The target was the bacterial group II intron-encoded protein LtrA.

Target sequence: MATNETEKVRQLQRSLYRKAKQEPQTKFYSLYDKLCREDVLWEAWRQVRLNQGAPGIDGVSIREIEENGQAVTLIQQLQAQLRKQTYHFDAVRRVDIPKPQGGTRPLGIATVKDRIVQTAMKLVLEPIGSPGIIMQQQEKNASR

Starting nanobody, numbered sequentially along the chain: EVQLVESGGGLVQAGGSLRLSCVASGITVEDNALAWYRQPPGNERDWVATIWGSLTEYADSVKGRFTVSRDNAKNTLYLQMNSLEPEDTATYYCWDNNNKIWGQGTLVTVSS

Computed backbone of the complex, before any changes:
């Protein structure tokens, strides 16, 4: 379901893709500012919310953020920390996931905050054709 | 002209450590989305780590062992590699997402 933020991010991604493919010598010197955009962070939150998933090491769930009405504050805090370059990722929470045949496999669960920032990075870098980083993160976060 | 020059590679025994450097010119490392990749012999380049502002991300195979950092005054990107394993043997490349530029690489060989 498209929102205003979703449409703005799609427009941004199309613009980045066109520049990267149609102007091969184009320099991208404002990419970090795009990571800090409110619409990018809101779209990242929307995608994290739709993927659901267990809380990370801080124990904060998607449900808690939604029920306590804290999404606006969270996005504002993330934006401020990104602009000041003071945001740092936490360690993942390690869990063992049962296999259908028996035994387990390890899974690392990032905090919801970290998933938002990681998704925002993907939204900006993927259209430019950054090798490998975004697909690896997306596959890991989706394999629950 | 944008240039990335890697150094610090060499031969090291398993369990050892190395620090790679990537000196940049024509860009400022402070705000660019910069990354390390590696190409094992006979294989494609694999992503290792990214630094973008204060944000750092790592491939699963190196988390806890490798640390990416930078020194803005020297315009240099670093990769600290600890607890090296033979599977870490590769040519390591610096990559600048903003300019889509690779360095020429530095060879790391980890012996058992």
């Amino acid at each position: 379901m498209a929102t205003n933020e979703t449409e703005k991010v799609r427009q941004l991604q199309r613009s980045l893709y066109r520049k990267a493919k149609q102007e091969p010598q184009t320099k991208f010197y404002s990419l970090y500012d795009k990571l800090c955009r409110e619409d990018v962070l809101w779209e990242a939150w929307r995608q994290v919310r739709l993927n659901q998933g267990a809380p990370g090491i801080d124990g904060v769930s998607i449900r808690e953020i939604e029920e306590n009405g804290q999404a606006v504050t969270l996005i504002q805090q993330l934006q401020a920390q990104l602009r000041k370059q003071t945001y740092h990722f936490d360690a993942v929470r390690r869990v063992d996931i049962p296999k259908p045949q028996g035994g387990t496999r390890p899974l690392g669960i990032a905090t919801v905050k970290d998933r938002i920032v990681q998704t925002a990075m993907k939204l900006v870098l993927e259209p430019i054709g950054s090798p490998g980083i975004i697909m690896q993160q997306q596959e890991k976060n989706a394999s629950r | 002209e944008v240039q990335l020059v890697e150094s610090g590679g060499g031969l090291v025994q398993a369990g050892g450590s190395l620090r790679l450097s990537c000196v940049a010119s024509g860009i400022t490392v402070e705000d660019n989305a910069l990354a390390w990749y590696r190409q094992p012999p006979g294989n494609e380049r694999d992503w290792v780590a990214t630094i973008w502002g204060s944000l750092t991300e790592y491939a699963d195979s190196v988390k806890g062992r490798f640390t990416v950092s930078r020194d803005n005054a020297k315009n240099t990107l670093y990769l600290q590699m600890n607890s090296l394993e033979p599977e870490d043997t590769a040519t390591y490349y610096c990559w600048d997402n903003n300019n889509k530029i690779w360095g020429q690489g530095t060879l790391v060989t980890v012996s058992s």

All structures and binding outcomes here came from computation, and none was measured.

## Variant 1

The starting nanobody, as the first template, received Ala33Val in CDR1 and Gly53Ser in CDR2. Ala33 had rested on target Leu125, while Gly53 grazed target Tyr32 and Gln85. With these mutations, predicted binding came out weaker than for the template. No reliable pose emerged, so crowding by the larger side chains remained only a possibility.

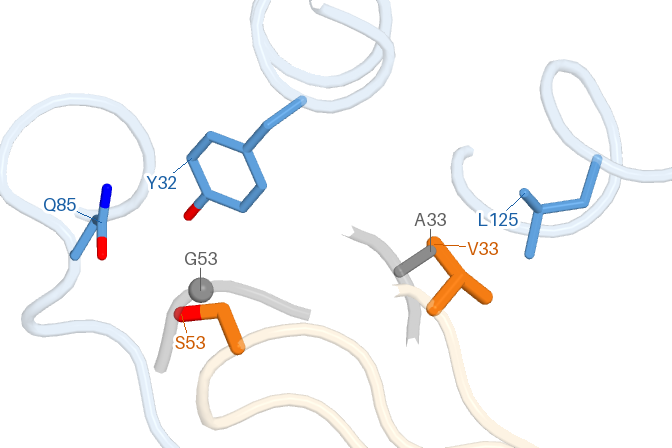
Gly53Ser and Ala33Val with target Tyr32, Gln85 and Leu125, showing old side chains in gray, new ones in orange and target residues in blue. Dashes in these pictures mark polar contacts in a single prediction; the discussion ignores those that don't recur across predictions.

## Variant 2

Ser54Thr and Leu55Lys in CDR2 came with Lys100Ile in CDR3. Ser54 and Lys100 had hydrogen-bonded to the backbones of target Tyr87 and Ala20, respectively. Leu55 had nestled among target Leu82, Tyr87, Phe89, Val117 and Met121. For this binder, predicted association was strongly disfavored relative to the template. Its placement was uncertain, but burying a lysine in that hydrophobic patch was a plausible cost.

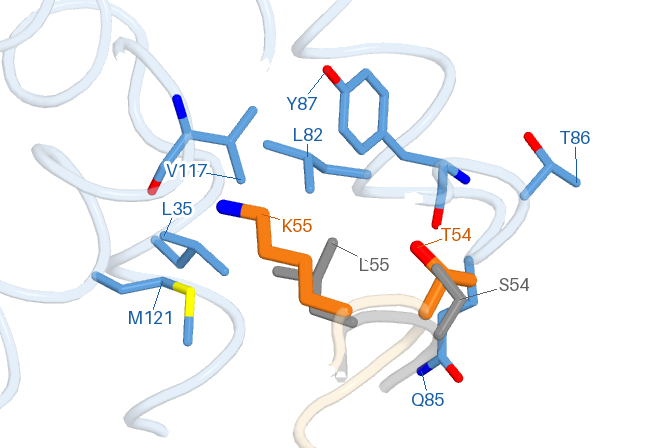
Leu55Lys and Ser54Thr, overlaid on the template's pose, with target Leu82, Tyr87, Val117 and Met121.

## Variant 3

Thr50Lys and Ser54Tyr changed CDR2 residues that had contacted target Ile133 and the target Tyr87 backbone, respectively. When they were introduced, predicted binding declined. The model gave no dependable pose. A charge beside isoleucine or a bulky ring in place of serine could each have been responsible.

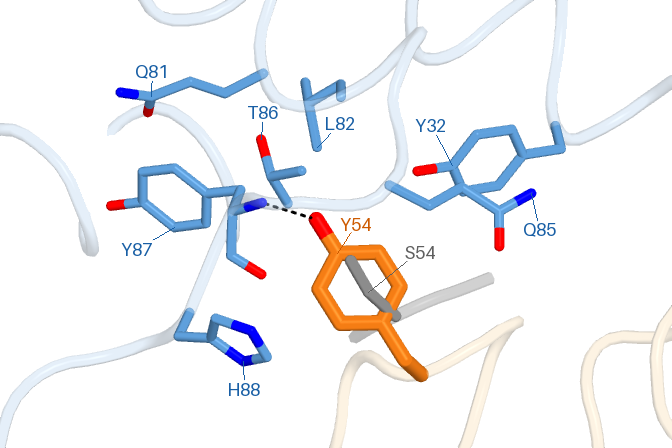
Ser54Tyr with target Leu82, Gln85, Thr86 and Tyr87.

## Variant 4

Trp52Phe and Ser54Met both fell in CDR2. Trp52 had spread across target Leu31, Tyr32, Leu35, Met121, Val124 and Leu125, and Ser54 had bonded to the target Tyr87 backbone. Against the target, this form was predicted to perform far worse than the template. Methionine could not make serine's hydrogen bond, but without a trustworthy pose the cause stayed open.

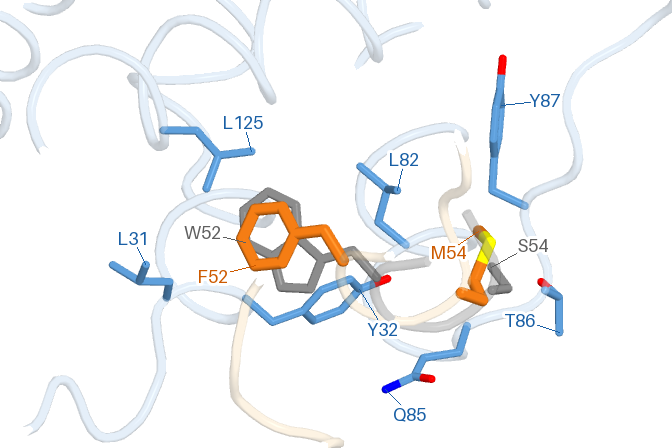
Trp52Phe and Ser54Met with target Leu31, Tyr32, Tyr87 and Leu125.

## Variant 5

Gly53Asp altered the glycine skimming target Tyr32 and Gln85, while Asn97Arg replaced a CDR3 residue hydrogen-bonded to target Ser130. The variant was predicted to bind much more loosely than the template. It could not be placed with confidence. Both mutations added charge near a largely hydrophobic surface, which may have made shedding water costly.

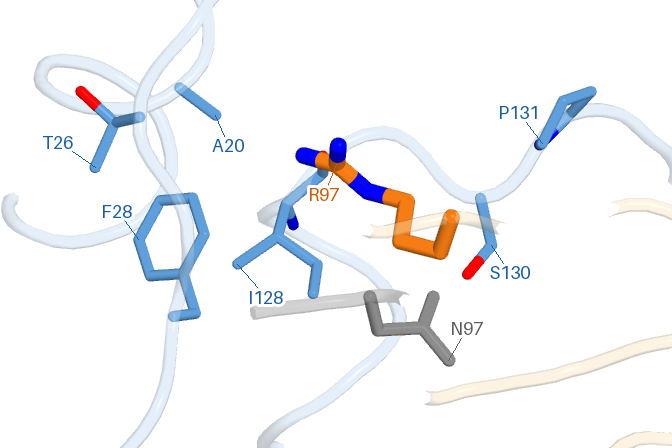
Asn97Arg with target Phe28, Ile128, Ser130 and Pro131.

## Variant 6

Asp31Lys in CDR1 joined Ser54Ile and Leu55Met. Asp31 had hydrogen-bonded to target Gln85 and Ser54 to the target Tyr87 backbone, while Leu55 occupied the patch around target Phe89 and Met121. With these mutations, computed binding came out far weaker than for the template. No clear pose was found. Both hydrogen bonds may have been lost, though no single mutation could be blamed.

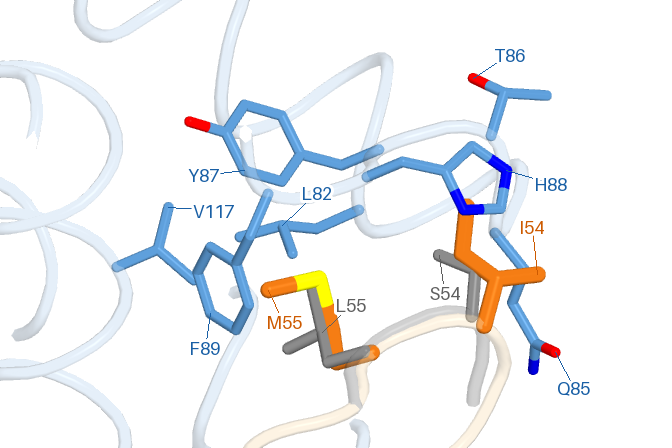
Leu55Met and Ser54Ile, overlaid on the template's pose, with target Leu82, Tyr87, Phe89 and Val117.

## Variant 7

Ser54Ala, Leu55Glu and Glu57Thr all lay in CDR2. Ser54 and Leu55 had engaged the region around target Tyr87, and Glu57 had leaned on target Phe89 and hydrogen-bonded to target Gln118. For the binder carrying them, modelled association was heavily disfavored relative to the template. The pose was unresolved. As with the earlier lysine, a charge at position 55 seemed ill suited to its nonpolar surroundings.

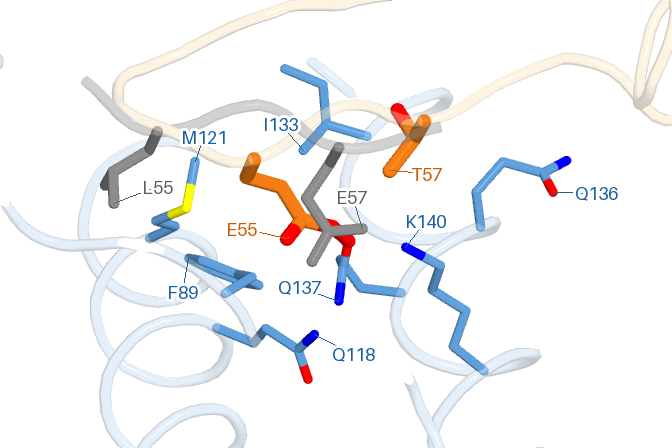
Leu55Glu and Glu57Thr with target Phe89, Gln118 and Met121.

## Variant 8

Thr56Asp and Ala59His changed CDR2 residues that had only brushed target Phe89 and Gln136, respectively. When they entered the template, predicted binding declined sharply. No credible pose resulted, and the faint original contacts did not explain so large a drop.

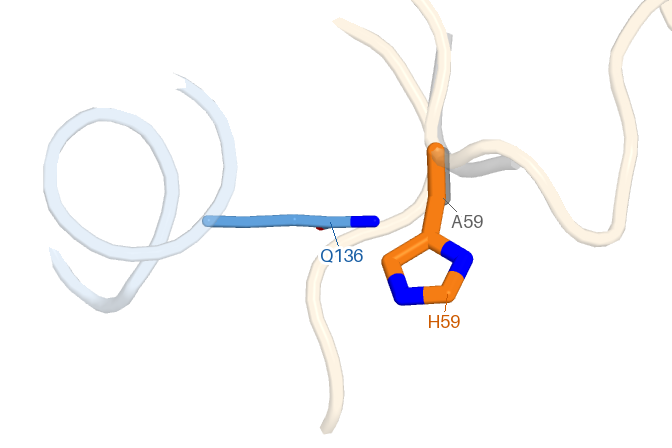
Ala59His, overlaid on the template's pose, with target Gln136.

## Variant 9

Trp52Thr and Glu57Ser shortened two CDR2 side chains. Trp52 had covered the helical surface around target Tyr32 and Leu125, and Glu57 had reached target Phe89 and Gln118. This form was expected to perform worse against the target than the template. Its position was poorly defined, but small polar residues may have left too much hydrophobic surface uncovered.

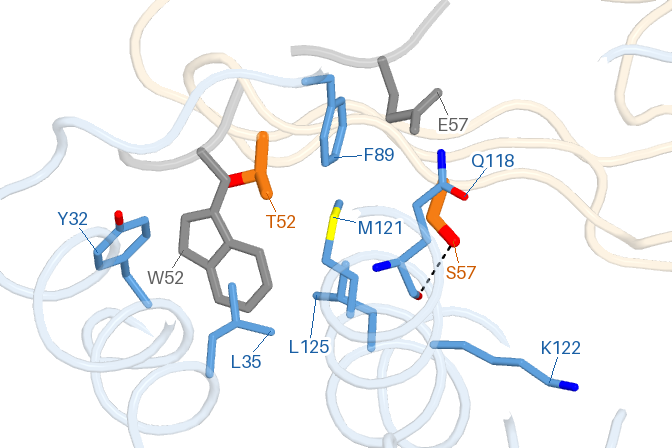
Trp52Thr and Glu57Ser with target Tyr32, Phe89, Gln118 and Leu125.

## Variant 10

Trp52Phe returned, now with Thr56Ile. Trp52 had lain across the surface around target Tyr32 and Leu125, whereas Thr56 hardly met target Phe89. The variant was predicted to bind more loosely than the template, and it lacked a settled pose. Both phenylalanine variants had now lost ground, though each carried a second mutation.

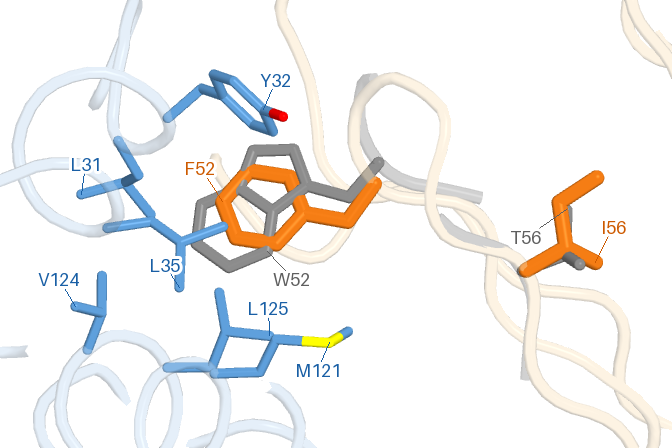
Trp52Phe and Thr56Ile with target Leu31, Tyr32, Met121 and Leu125.

## Variant 11

Trp52Leu replaced the broad ring lying over target Leu31, Tyr32 and Leu125, and Asn97Phe replaced the hydrogen-bond partner of target Ser130. With this pair, predicted binding came out far stronger than for the template, and the variant became the new template.

The pose shifted. Leu52 touched only target Tyr32, while Phe97 settled against target Leu125 and Ile128. Binder Tyr37 met target Ser130, and binder Lys100 gained hydrogen bonds to the backbones of target Lys19 and Glu23. Binder Asp31 lost its bond to target Gln85, and binder Glu57 left target Phe89. The new ring may have taken over hydrophobic burial as position 52 shrank, but the two contributions were not separated.

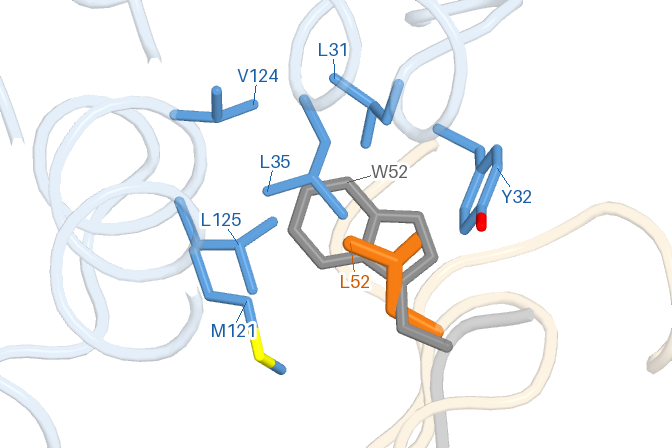
Trp52Leu with target Leu31, Tyr32, Leu35 and Leu125.

## Variant 12

Glu57Met, Phe97His and Asn98Asp were made together. Glu57 had touched target Gln118, and Phe97 target Leu125 and Ile128. Asn98, in CDR3, had lain against target Phe28 and Leu31 and hydrogen-bonded to the Phe28 backbone, partly through its own backbone. For this binder, predicted association was disfavored relative to the template.

Met57 reached target Gln118, Met121 and Ile134, but His97 kept only Leu125. Asp98 touched target Lys27 and Leu31 without bonding to Phe28, and binder Lys100 lost its bond to target Lys19. The CDR3 losses probably outweighed the added packing, since histidine is more polar than phenylalanine and aspartate lacks asparagine's side-chain hydrogen-bond donor.

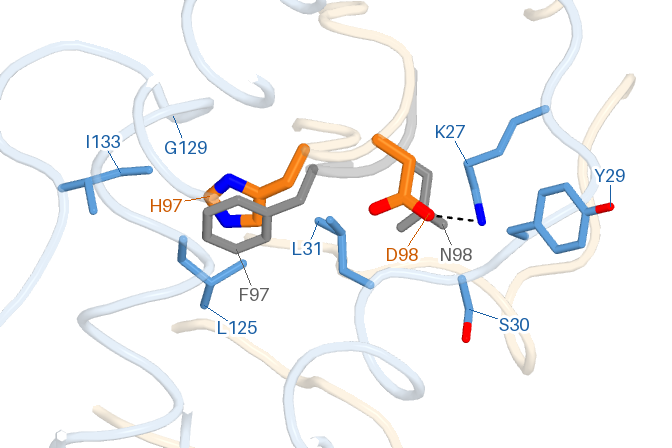
Asn98Asp and Phe97His with target Lys27, Leu31 and Leu125.

## Variant 13

Phe97His and Asn98Asp were next made without the change at 57, again replacing the residues that held target Leu125, Ile128 and Phe28. When they were introduced, computed binding declined steeply.

The nanobody took a different pose. His97 met target Val95 and bonded to the target Asp96 backbone, while Asp98 formed a salt bridge with target Arg93. These contacts apparently could not replace the original ones. The milder decline of Variant 12 suggested that Met57 had helped hold that binder in place.

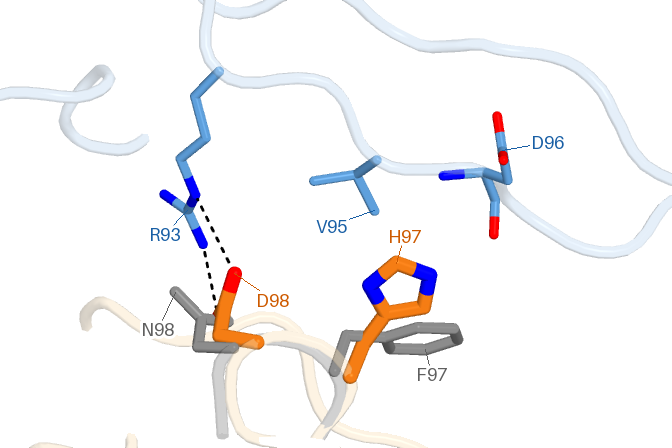
Phe97His and Asn98Asp with target Arg93, Val95 and Asp96, the template being overlaid on the variant's pose.

## Variant 14

Gly53His and Thr56Glu changed residues in glancing contact with target Tyr32, Gln85 and Phe89. Asn98Arg replaced the residue bonded to the target Phe28 backbone. Against the target, this form was predicted to perform much worse than the template. No firm pose was obtained. Disturbed bonding to Phe28 or crowding at position 53 were possible causes.

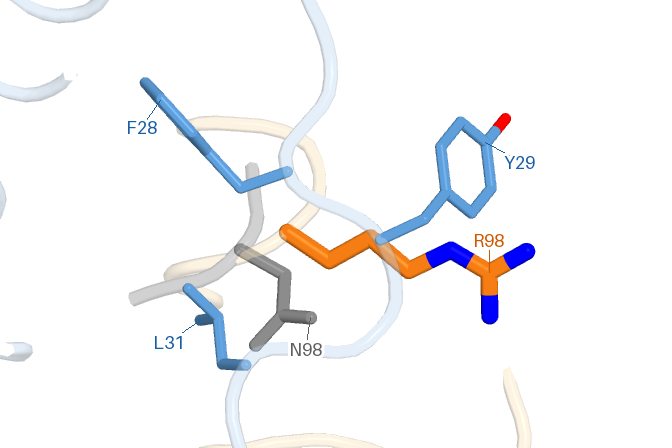
Asn98Arg with target Phe28, Tyr29 and Leu31.

## Variant 15

Glu57Gln and Ala59Ser were paired in CDR2. Glu57 had rested against target Gln118, and Ala59 had no lasting contact. The variant was predicted to bind more tightly than the template and took its place.

Gln57 hydrogen-bonded to the target Gln118 backbone and lay against Gln118 and Met121. Ser59 stayed clear of the target, and binder Lys100 lost its bond to target Ala20. A neutral amide probably suited this partly nonpolar spot better than a carboxylate, although an indirect effect of Ser59 was not excluded.

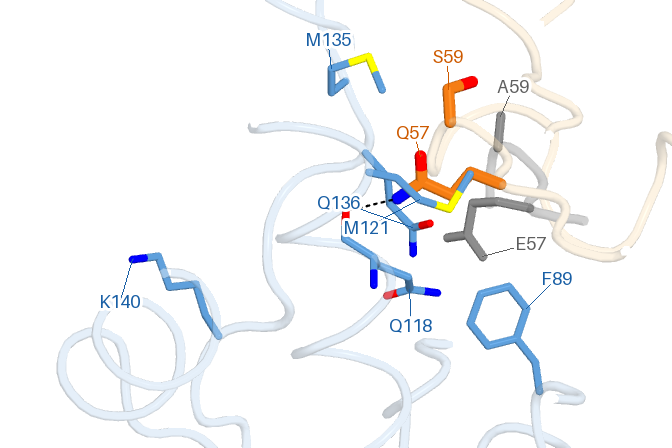
Glu57Gln and Ala59Ser with target Phe89, Gln118, Met121 and Gln136.

## Variant 16

Ser54Gly, Gln57Met and Lys100Val each removed a hydrogen-bonding side chain. Ser54 had bonded to the backbone of target Tyr87, Gln57 to that of target Gln118, and Lys100 to those of target Glu23 and Thr26. Lys100 had also touched target Ala20 and Phe28. With these mutations, predicted binding came out stronger than for the template, and all were carried forward.

Gly54 made no persistent contact, Met57 lay against target Gln118 and Met121, and Val100 kept Ala20 and Phe28. Binder Trp95 gained target Ile128 and Gly129, while binder Tyr37, Leu55 and Trp102 lost target Ile133, Val117 and Ser130, respectively. Nonpolar side chains may have supplied similar packing at a lower cost in displaced water, but no mutation was isolated.

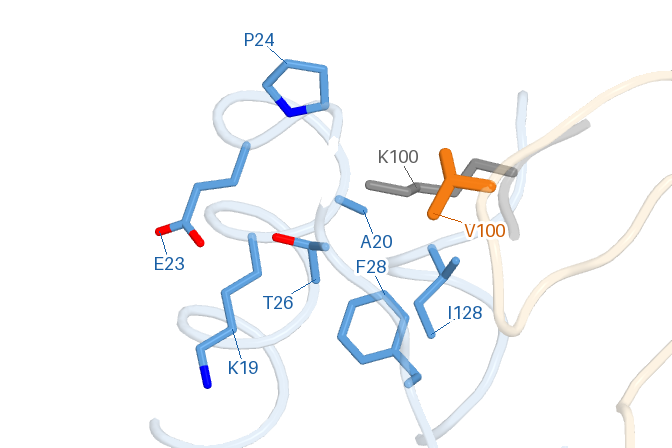
Lys100Val with target Ala20, Glu23, Thr26 and Phe28.

## Variant 17

Thr50Tyr enlarged a residue just within reach of target Leu125, and Trp95Asn removed the CDR3 ring resting on target Ile128 and Gly129. For the binder carrying both, modelled association was disfavored relative to the template.

The pose moved. Tyr50 pressed against target Leu125, and binder Leu52 gained target Leu31, Leu35 and Leu125. However, Asn95 held no stable contact, and binder Asn98 lost target Leu31 and its bonds to Phe28. Extra CDR2 packing seemingly did not repay the loosened CDR3.

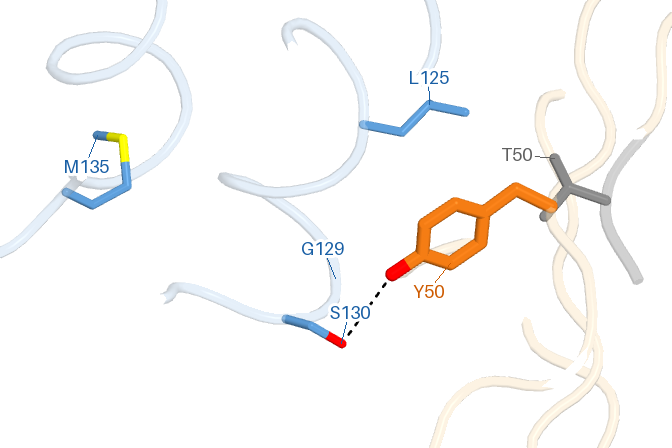
Thr50Tyr with target Leu125, Gly129, Ser130 and Met135.

## Variant 18

Leu52Ile, Tyr58Arg and Phe97Lys were combined. Leu52 had touched target Tyr32, Tyr58 in CDR2 had no regular partner, and Phe97 had covered target Leu125, Ile128 and Gly129. When these were introduced, predicted binding fell far below the template's.

Ile52 spread over target Leu31, Tyr32, Leu35 and Leu125, and Arg58 remained unengaged. Lys97 retained only Leu125, and binder Trp95 lost Ile128 and Gly129. Replacing the ring with a charge likely undid the aromatic packing there, despite the wider contact at 52.

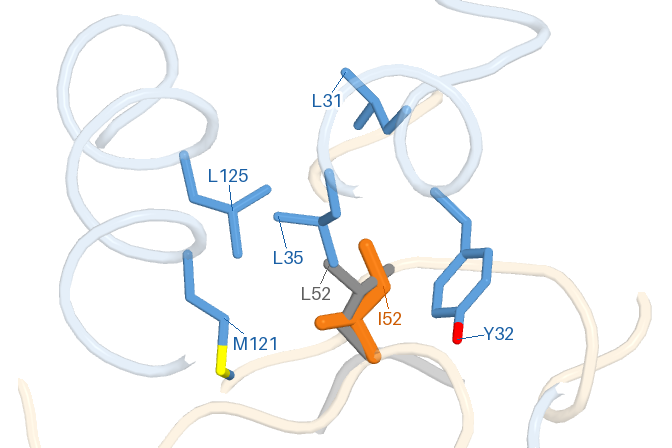
Leu52Ile with target Leu31, Tyr32, Leu35 and Leu125.

## The final design and what the target favored

Variant 16 was the best overall, with a confidently modelled interface and predicted binding far stronger than at the start. It carried Trp52Leu, Ser54Gly, Glu57Met, Ala59Ser, Asn97Phe and Lys100Val.

Final sequence: EVQLVESGGGLVQAGGSLRLSCVASGITVEDNALAWYRQPPGNERDWVATILGGLTMYSDSVKGRFTVSRDNAKNTLYLQMNSLEPEDTATYYCWDFNNVIWGQGTLVTVSS

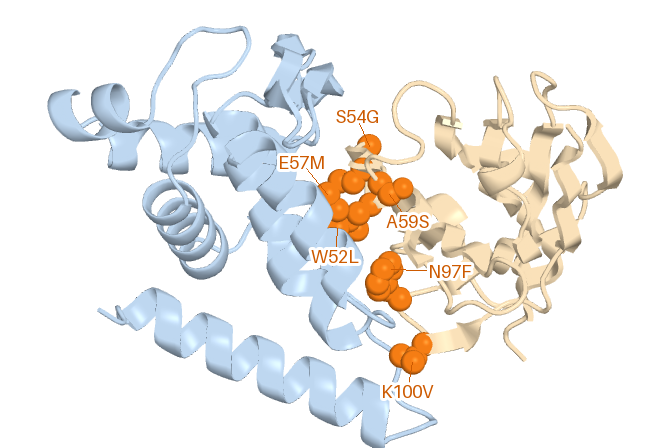
The final complex, with the target in pale blue, the binder in pale orange and side chains that differ from the start as orange spheres.

The predictions favored a mostly hydrophobic interface with a polar anchor. In CDR3, this meant aromatic Trp95 and Phe97 over target Leu125, Ile128 and Gly129, Asn98 hydrogen-bonded to the target Phe28 backbone, Asn99 beside target Lys27, and a compact Val100 against target Ala20 and Phe28. In CDR2, they favored Leu52 against target Tyr32, Leu55 against target Tyr87, Phe89 and Met121, and a long, uncharged side chain at 57 beside target Gln118 and Met121.

Because mutations always came in groups, most single-position preferences remained inferences. The predictions argued against charge at 55, 97 or 98, histidine at 97, loss of the ring at 95, any side chain at 53, and bulk at 54. Wider contact at 52 did not rescue variants whose CDR3 had loosened its hold on target Phe28 or Ile128.